Mutations in a minibinder against an Agarivorans DUF1801 protein

The target is a DUF1801 domain-containing protein from unclassified Agarivorans.

Target sequence: MAKQENSEQIAALQQQVKHSYSRLKQQLHAWLLAQAGISETFWPNDSGGFYGFVYKGKEFAHFHQGDELDLKLGRTSIAEHGLQHPEFSVSHPKRSPGSAWIELGFSDQGSLQQIQALVLLAIAPL

Starting binder sequence: MEISKEELKELVKDGIDAADTLYQDYAHEYFTVDQVIEELVEFFKEHGFEKYGLNEEFVREQKEKAKDVKEFLELIKEKLRSLVQ

Backbone model:
């Protein structure tokens, strides 16, 4: 079974993924888990895997490859706050305007702080 | 129906765009099929599609008919197009 994995394989993938994270991504990862009510899920895949983040039983964010968080803000909230889908993300071409999820890249402490504020906005109505 | 024909055409376009985006999220392995279904059902509830028959039961029926996620989302888009044709 090509996709059958045991707990030892999954634990090894988790360690590999965590060690591959940039310093900024490690900071965001730790900050997310420090927020009351946020927990993580690890999703293995052919590239090793990624972490998703859950609030009140629902995944609302996950990491893409590189320094990018994919965040569920809702189509209306994205528009009302003047956010735009990037022309490209690390993972795929520009999303359509109908998407409730938006890719947020981070490259410094300022952009990290902006993402943190958007995370709090995303979970507030949940 | 409570909206104009022109408004329905725009809603259908928005629904098709949403389905196409969800296919990309699935194809890049960031969403499971269950997440695709959940996001689609939520979108249809939020934007008033349920009164046109695009409810959770219908969505899950199309998933059962389809051989894969691509065909599943094509079936959803066929239903959406039927609303304005």
């Amino acid at each position: 079974m090509a996709k059958q994995e045991n707990s030892e394989q999954i634990a090894a993938l988790q360690q590999q993924v965590k060690h591959s994270y940039s310093r900024l991504k490690q900071q965001l990862h730790a900050w997310l888990l420090a927020q009351a009510g946020i927990s993580e899920t690890f999703w293995p895949n052919d590239s090793g895997g990624f972490y998703g983040f859950v609030y009140k039983g629902k995944e609302f964010a996950h990491f893409h490859q590189g320094d990018e968080l994919d965040l569920k803000l809702g189509r209306t909230s994205i528009a009302e706050h003047g956010l735009q889908h990037p022309e490209f993300s690390v993972s795929h071409p520009k999303r359509s305007p109908g998407s409730a999820w938006i890719e947020l890249g981070f490259s410094d402490q300022g952009s990290l702080q902006q993402i943190q504020a958007l995370v709090l906005l995303a979970i507030a109505p949940l | 129906m409570e909206i104009s024909k022109e408004e329905l055409k725009e809603l259908v376009k928005d629904g098709i765009d949403a389905a196409d985006t969800l296919y990309q999220d699935y194809a890049h392995e960031y969403f499971t099929v269950d997440q695709v279904i959940e996001e689609l059902v939520e979108f249809f509830k939020e934007h008033g599609f349920e009164k046109y028959g695009l409810n959770e039961e219908f969505v899950r029926e199309q998933k059962e008919k389809a051989k894969d996620v691509k065909e599943f989302l094509e079936l959803i888009k066929e239903k959406l197009r039927s609303l304005v044709q």

Binding outcomes are judged from predicted structures, so both are computed rather than measured.

The model says T21Y+Y30S+H47D greatly weakens the interface relative to the starting design, which remains the baseline. In that design, binder T21 on helix 1 hydrogen bonds to target S96, and binder H47 on helix 2 rests against target R75. Binder Y30, in the loop between these helices, lies against target F50, H62, H64 and S91. The mutant cannot be placed reliably on the target. Serine is probably too small to cover the aromatic patch under Y30, and tyrosine may crowd position 21, but the effects are not separated.

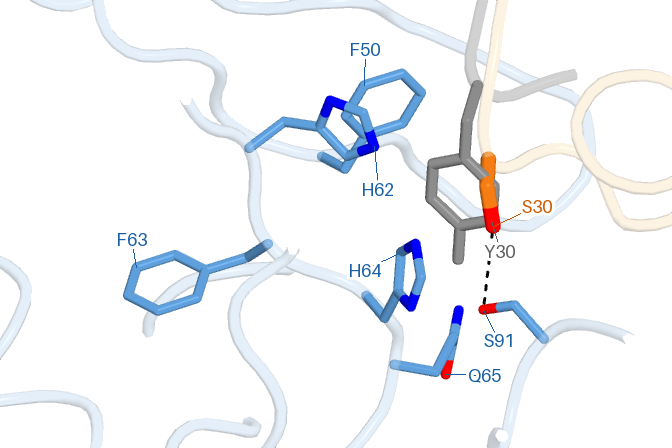
Y30S is shown with target F50, H62, H64 and S91, with the old side chain gray, the new one orange and target residues blue. Here and below, any dashes link polar atoms that lie close in one sampled model; the text follows the consensus of the predictions, so the two can differ.

Introducing F43Y is predicted to raise binding. Binder F43, on helix 2, only grazes target R75 and G98, whereas tyrosine settles against G98. Glycine leaves the backbone of this target loop exposed, and the added hydroxyl plausibly gives the ring the reach and polarity to meet it. F43Y joins the baseline.

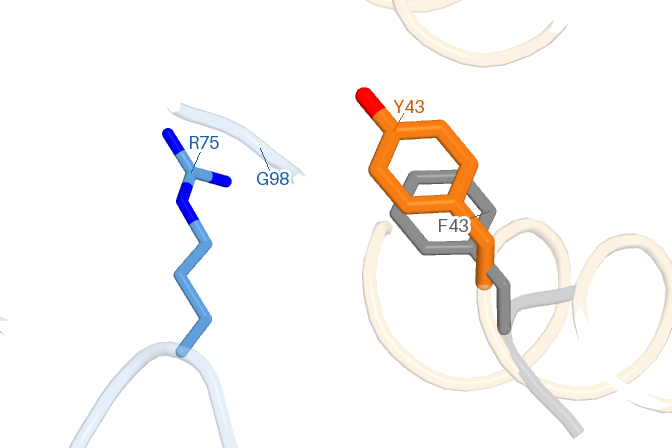
F43Y is shown with target R75 and G98.

For Q24F, the takeaway is that predicted binding deteriorates. Binder Q24, on helix 1, touches target P93, and phenylalanine keeps that contact without finding another partner. Aromatic rings often stack well on proline, but in this setting the ring may be too little buried to repay the loss of a polar side chain. The baseline keeps Q24.

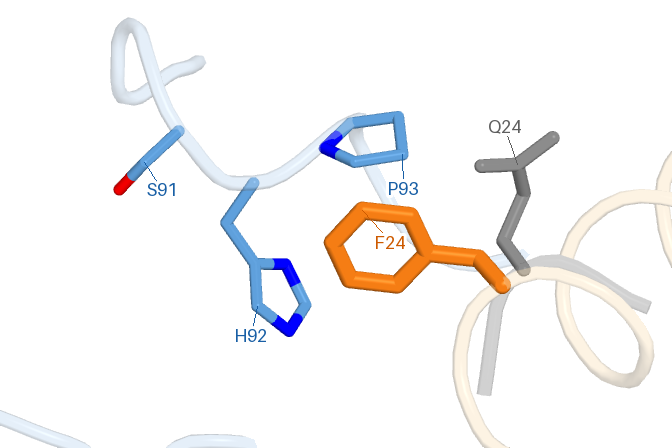
Q24F is shown with target S91, H92 and P93.

According to the model, E39D+E42A severely weakens the interface. Both positions lie on binder helix 2, where E39 forms a salt bridge with target K72 and hydrogen bonds to target W101 while lying against both, and E42 pairs with target K58 and K72. The mutant has no dependable bound arrangement. Aspartate keeps the charge but is one methylene shorter, and alanine removes the charge altogether, so lost reach, lost charge or both may be responsible. Neither mutation is kept.

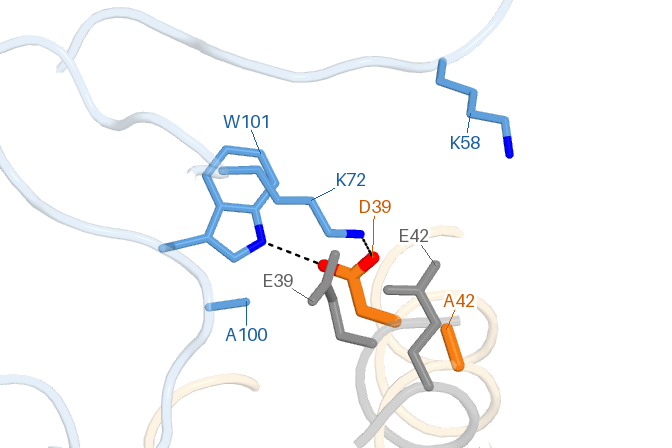
E39D+E42A is shown with target K58, K72, A100 and W101.

Introducing Y30N+Y43H is expected to lower binding sharply. The baseline sets binder Y30 against target F50, H62, H64 and S91, and binder Y43 against target G98, while the mutant's position is too uncertain to assign contacts. This is another large loss involving a small polar residue at position 30, consistent with a need for a broad ring there, although the smaller ring at position 43 may contribute. Both tyrosines stay.

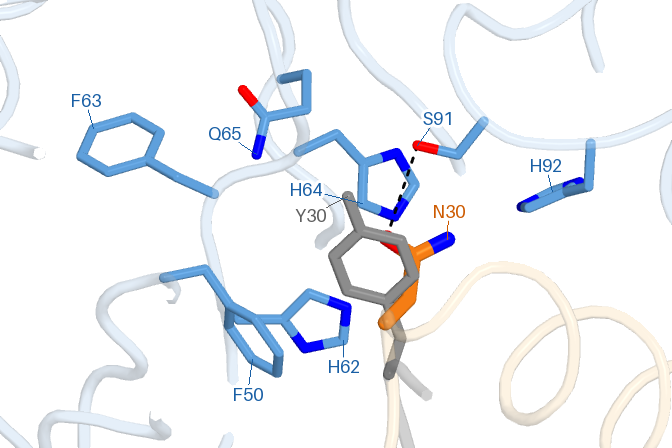
Y30N is shown with target F50, H62, H64, S91 and their neighbors.

The result for D25N+F31Y is that modelled binding deteriorates badly. Binder D25, on helix 1, forms a salt bridge with target R95, and binder F31, in the loop, sits against target H62 and W101. No convincing complex emerges for the mutant. Both changes look conservative, yet asparagine cannot form the salt bridge, and tyrosine may push a hydroxyl into a site with no room or partner for it. Either could explain the loss, and the baseline is unchanged.

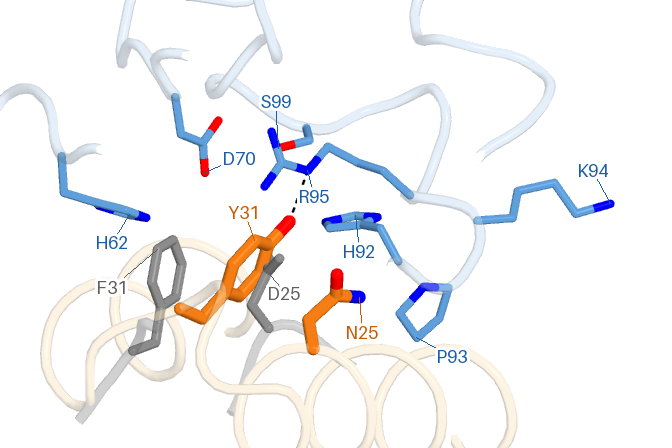
D25N+F31Y is shown with target H62, D70, H92, R95 and nearby residues.

The model says T21H+H28N weakens the interface by a wide margin. On binder helix 1, T21 contacts target R95 and hydrogen bonds to the backbone of target S96, while H28 lies along target S91, H92 and P93. The mutant's contacts cannot be determined with confidence. Histidine, like tyrosine, may be too bulky at position 21 so close to the target backbone, and asparagine at position 28 gives up a ring against the same loop. The pair is discarded without either being singled out.

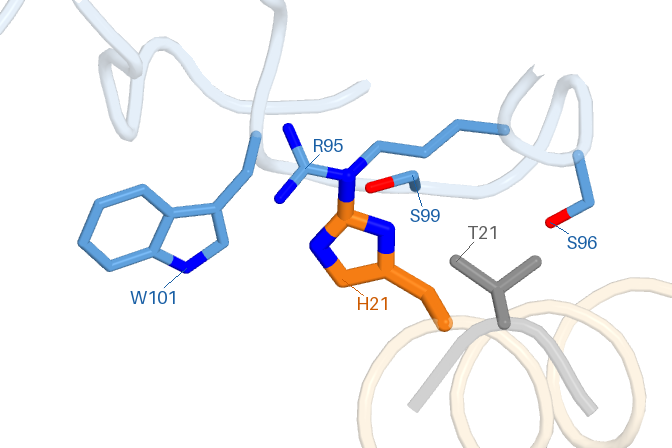
T21H is shown with target R95, S96, S99 and W101.

Introducing H47F is predicted to leave binding essentially intact. Binder H47 both touches and hydrogen bonds to target R75 in the baseline, and phenylalanine retains only the packing. Elsewhere, binder D25 comes near the similarly charged target D70. The hydrogen bond therefore appears dispensable, perhaps because water readily satisfies an exposed arginine. With no clear gain, H47 remains in the baseline.

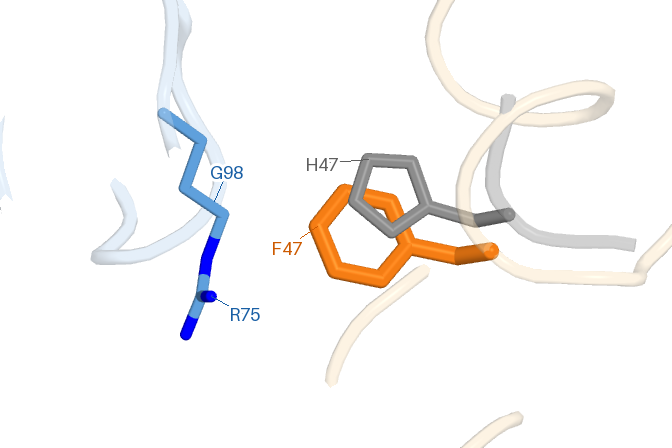
H47F is shown with target R75 and G98.

For E29G, the finding is that computed binding deteriorates. Binder E29, in the loop, lies near target D46, so removing its charge might seem helpful. Instead the binder shifts on the target. G29 only brushes target N6, Q9, I10, L13 and Y51, binder Y26 gains hydrogen bonds to target E5 and N6, and binder D25 approaches target D70. Glycine may loosen the loop that presents binder Y30 and F31, at a cost greater than any relief of repulsion. E29 is retained.

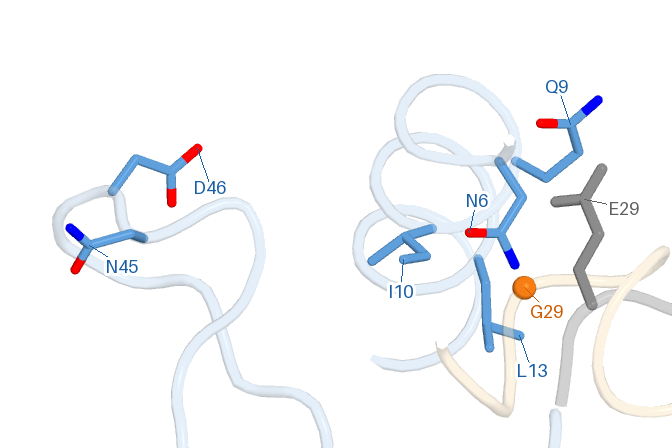
E29G is shown with target N6, Q9, I10, L13, N45 and D46.

In the model, F31D drastically weakens the interface. The ring of binder F31 normally meets target H62 and W101, and with aspartate in its place no reliable complex is predicted. As a single mutation, this ties the loss directly to position 31. A short carboxylate probably cannot replace the nonpolar surface against these rings, and it is costly to remove from water. The baseline keeps F31.

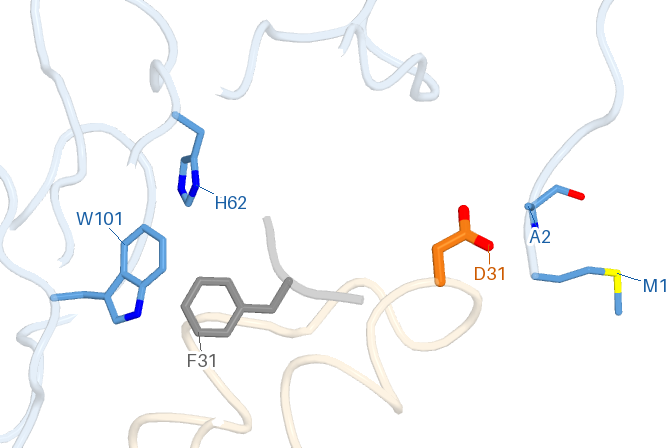
F31D is laid onto the earlier design's pose, with target M1, A2, H62 and W101.

Introducing K9E+D14I+T21D is expected to raise binding. All three positions are on binder helix 1. Position 9 has no consistent contact with the target before or after, and position 14 goes from none to a glancing touch on target R75. D21 keeps threonine's contact with target R95 and its hydrogen bond to the S96 backbone, and adds one to the S96 side chain. Binder D17 also comes against S96, although binder D25 nears target D70 and binder E38 loses its salt bridge to target K58.

A compact hydrogen bond acceptor seems well suited to this target loop, and its negative charge may complement target K94 and R95. That makes T21D a plausible contributor, but no mutant isolates it. All three mutations join F43Y in the baseline.

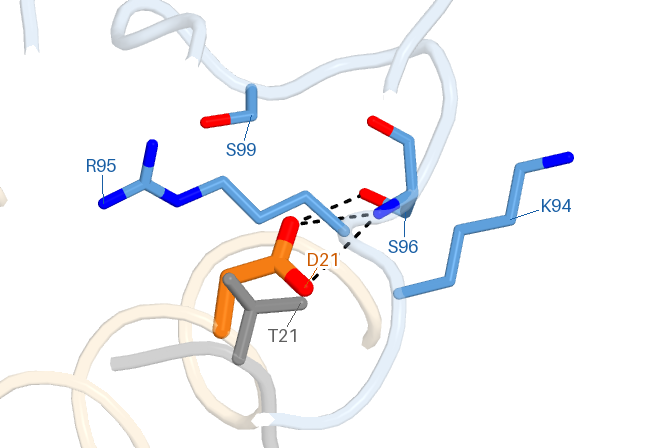
T21D is shown with target K94, R95, S96 and S99.

The takeaway for E39L is that predicted binding deteriorates steeply. Binder E39 lies against target K72 and W101, with its carboxylate forming a salt bridge to the lysine and a hydrogen bond to the tryptophan. Leucine offers similar bulk but neither polar interaction, and the mutant finds no well-defined position on the target. Together with E39D+E42A, this suggests that the site needs a carboxylate, possibly at the full reach of glutamate. E39 stays.

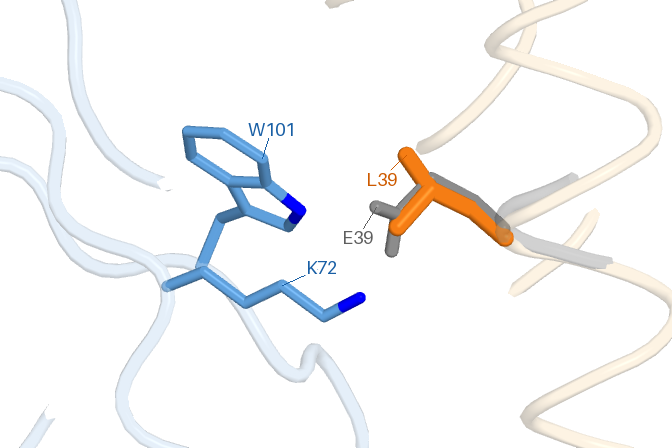
E39L is laid onto the earlier design's pose, with target K72 and W101.

The model says I14Q+D17T weakens the interface. On binder helix 1, glutamine at position 14 loses the marginal contact with target R75, while threonine at position 17 touches target S96 as aspartate did. Binder E38 even regains its salt bridge with target K58. The contacts thus explain little, though removing a negative charge beside a basic target loop may matter. Neither mutation is carried forward.

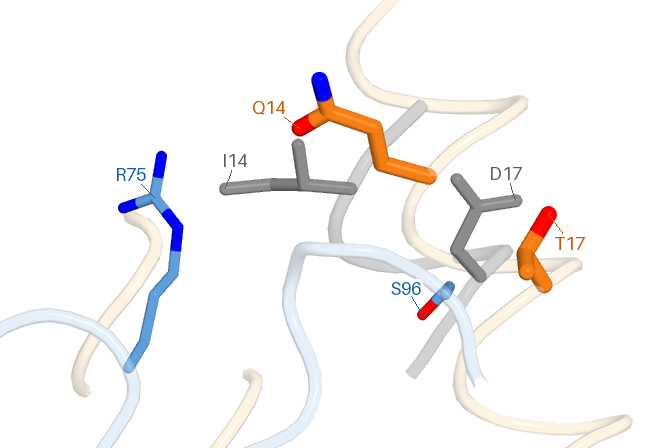
I14Q+D17T is shown with target R75 and S96.

Introducing Q24F+H47N is predicted to raise binding. Where binder Q24 touched only target P93, F24 now spreads across target S91, H92 and P93. Binder N47 gives up histidine's hydrogen bond to target R75 and scarcely reaches that residue. Elsewhere, binder A18 closes onto target G98 and binder E38 forms salt bridges with target K58 and K72, while binder D17 leaves target S96.

Q24F alone was unfavorable on an earlier baseline, where its ring met only the proline, so its value seems to depend on lying along more of the loop. The difference could come from H47N, from the helix 1 mutations adopted in between, or from both. Q24F+H47N enters the baseline as a pair.

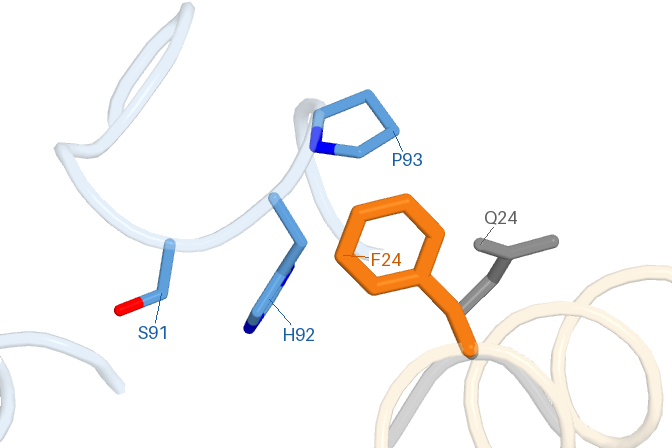
Q24F is shown with target S91, H92 and P93.

For D25S+E29W+E46D, the result is that modelled binding deteriorates greatly. Binder D25 forms a salt bridge with target R95 and a hydrogen bond with target H92, and serine only skims both. Binder E29 rests on target N45, whereas tryptophan finds no lasting contact. On helix 2, shortening binder E46 to aspartate removes its salt bridge with target R75. Losing the pairings with both arginines is a likely cause, though the share of each mutation is unknown. The baseline is retained.

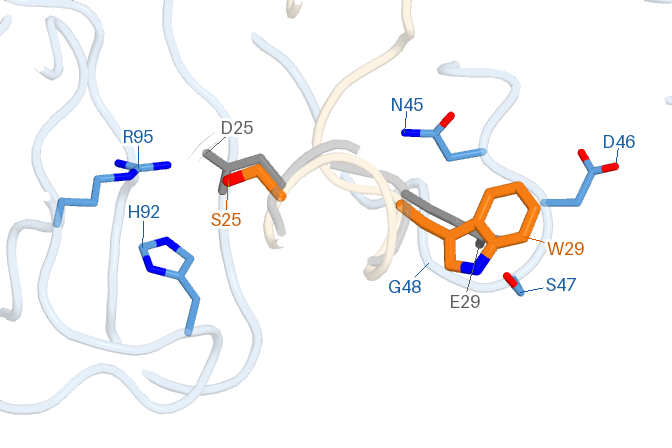
D25S+E29W is shown with target N45, D46, S47, G48, H92 and R95.

According to the model, I14R strongly weakens the interface. Binder I14 lightly touches target S96, P97 and G98, while arginine makes no persistent contact. The losses extend further, as binder A18 leaves target G98, binder E38 loses its salt bridge to target K72, and binder Y43 loses a contact it has by now made with target R75. A long, positive side chain may be repelled by this basic surface and disturb the seating of both helices. The baseline keeps I14.

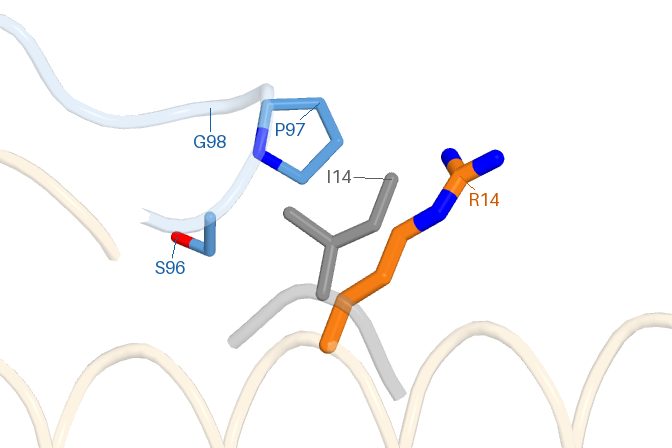
I14R is shown with target S96, P97 and G98.

The best design overall is K9E+D14I+T21D+Q24F+F43Y+H47N. It is predicted to bind far better than the starting design, and its interface is modelled with confidence.

Final binder sequence: MEISKEELEELVKIGIDAADDLYFDYAHEYFTVDQVIEELVEYFKENGFEKYGLNEEFVREQKEKAKDVKEFLELIKEKLRSLVQ

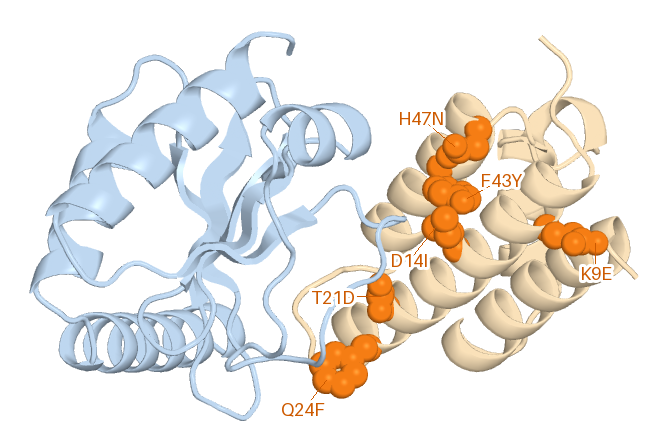
The whole final complex is shown with the target pale blue, the binder pale orange and the side chains that differ from the start as orange spheres.

Against this target, the predictions favor a binder with aromatic loop residues flanked by acidic helices. The clearest requirements, each supported by a single mutation, are a nonpolar ring at binder position 31 against target H62 and W101, and glutamate at position 39 against target K72 and W101. Tyrosine is preferred to phenylalanine at binder position 43, beside target G98. Combined mutations give less direct support to binder Y30 on target F50, H62 and H64, to a compact acceptor such as binder D21 at target S96, and to binder D25, E42 and E46 opposite target R95, K72 and R75, respectively. Binder F24 is favored only in a setting where it spans target S91 to P93, and position 47 tolerates losing its hydrogen bond.

The predictions argue against small polar replacements for the binder's loop aromatics, shortening or neutralizing its salt-bridging acids, bulky rings at position 21, glycine at position 29 and arginine at position 14. They also give no reason to remove an acid merely because it lies near another, since binder D25 and E29 remain close to target D70 and D46 in the design with the best predicted binding.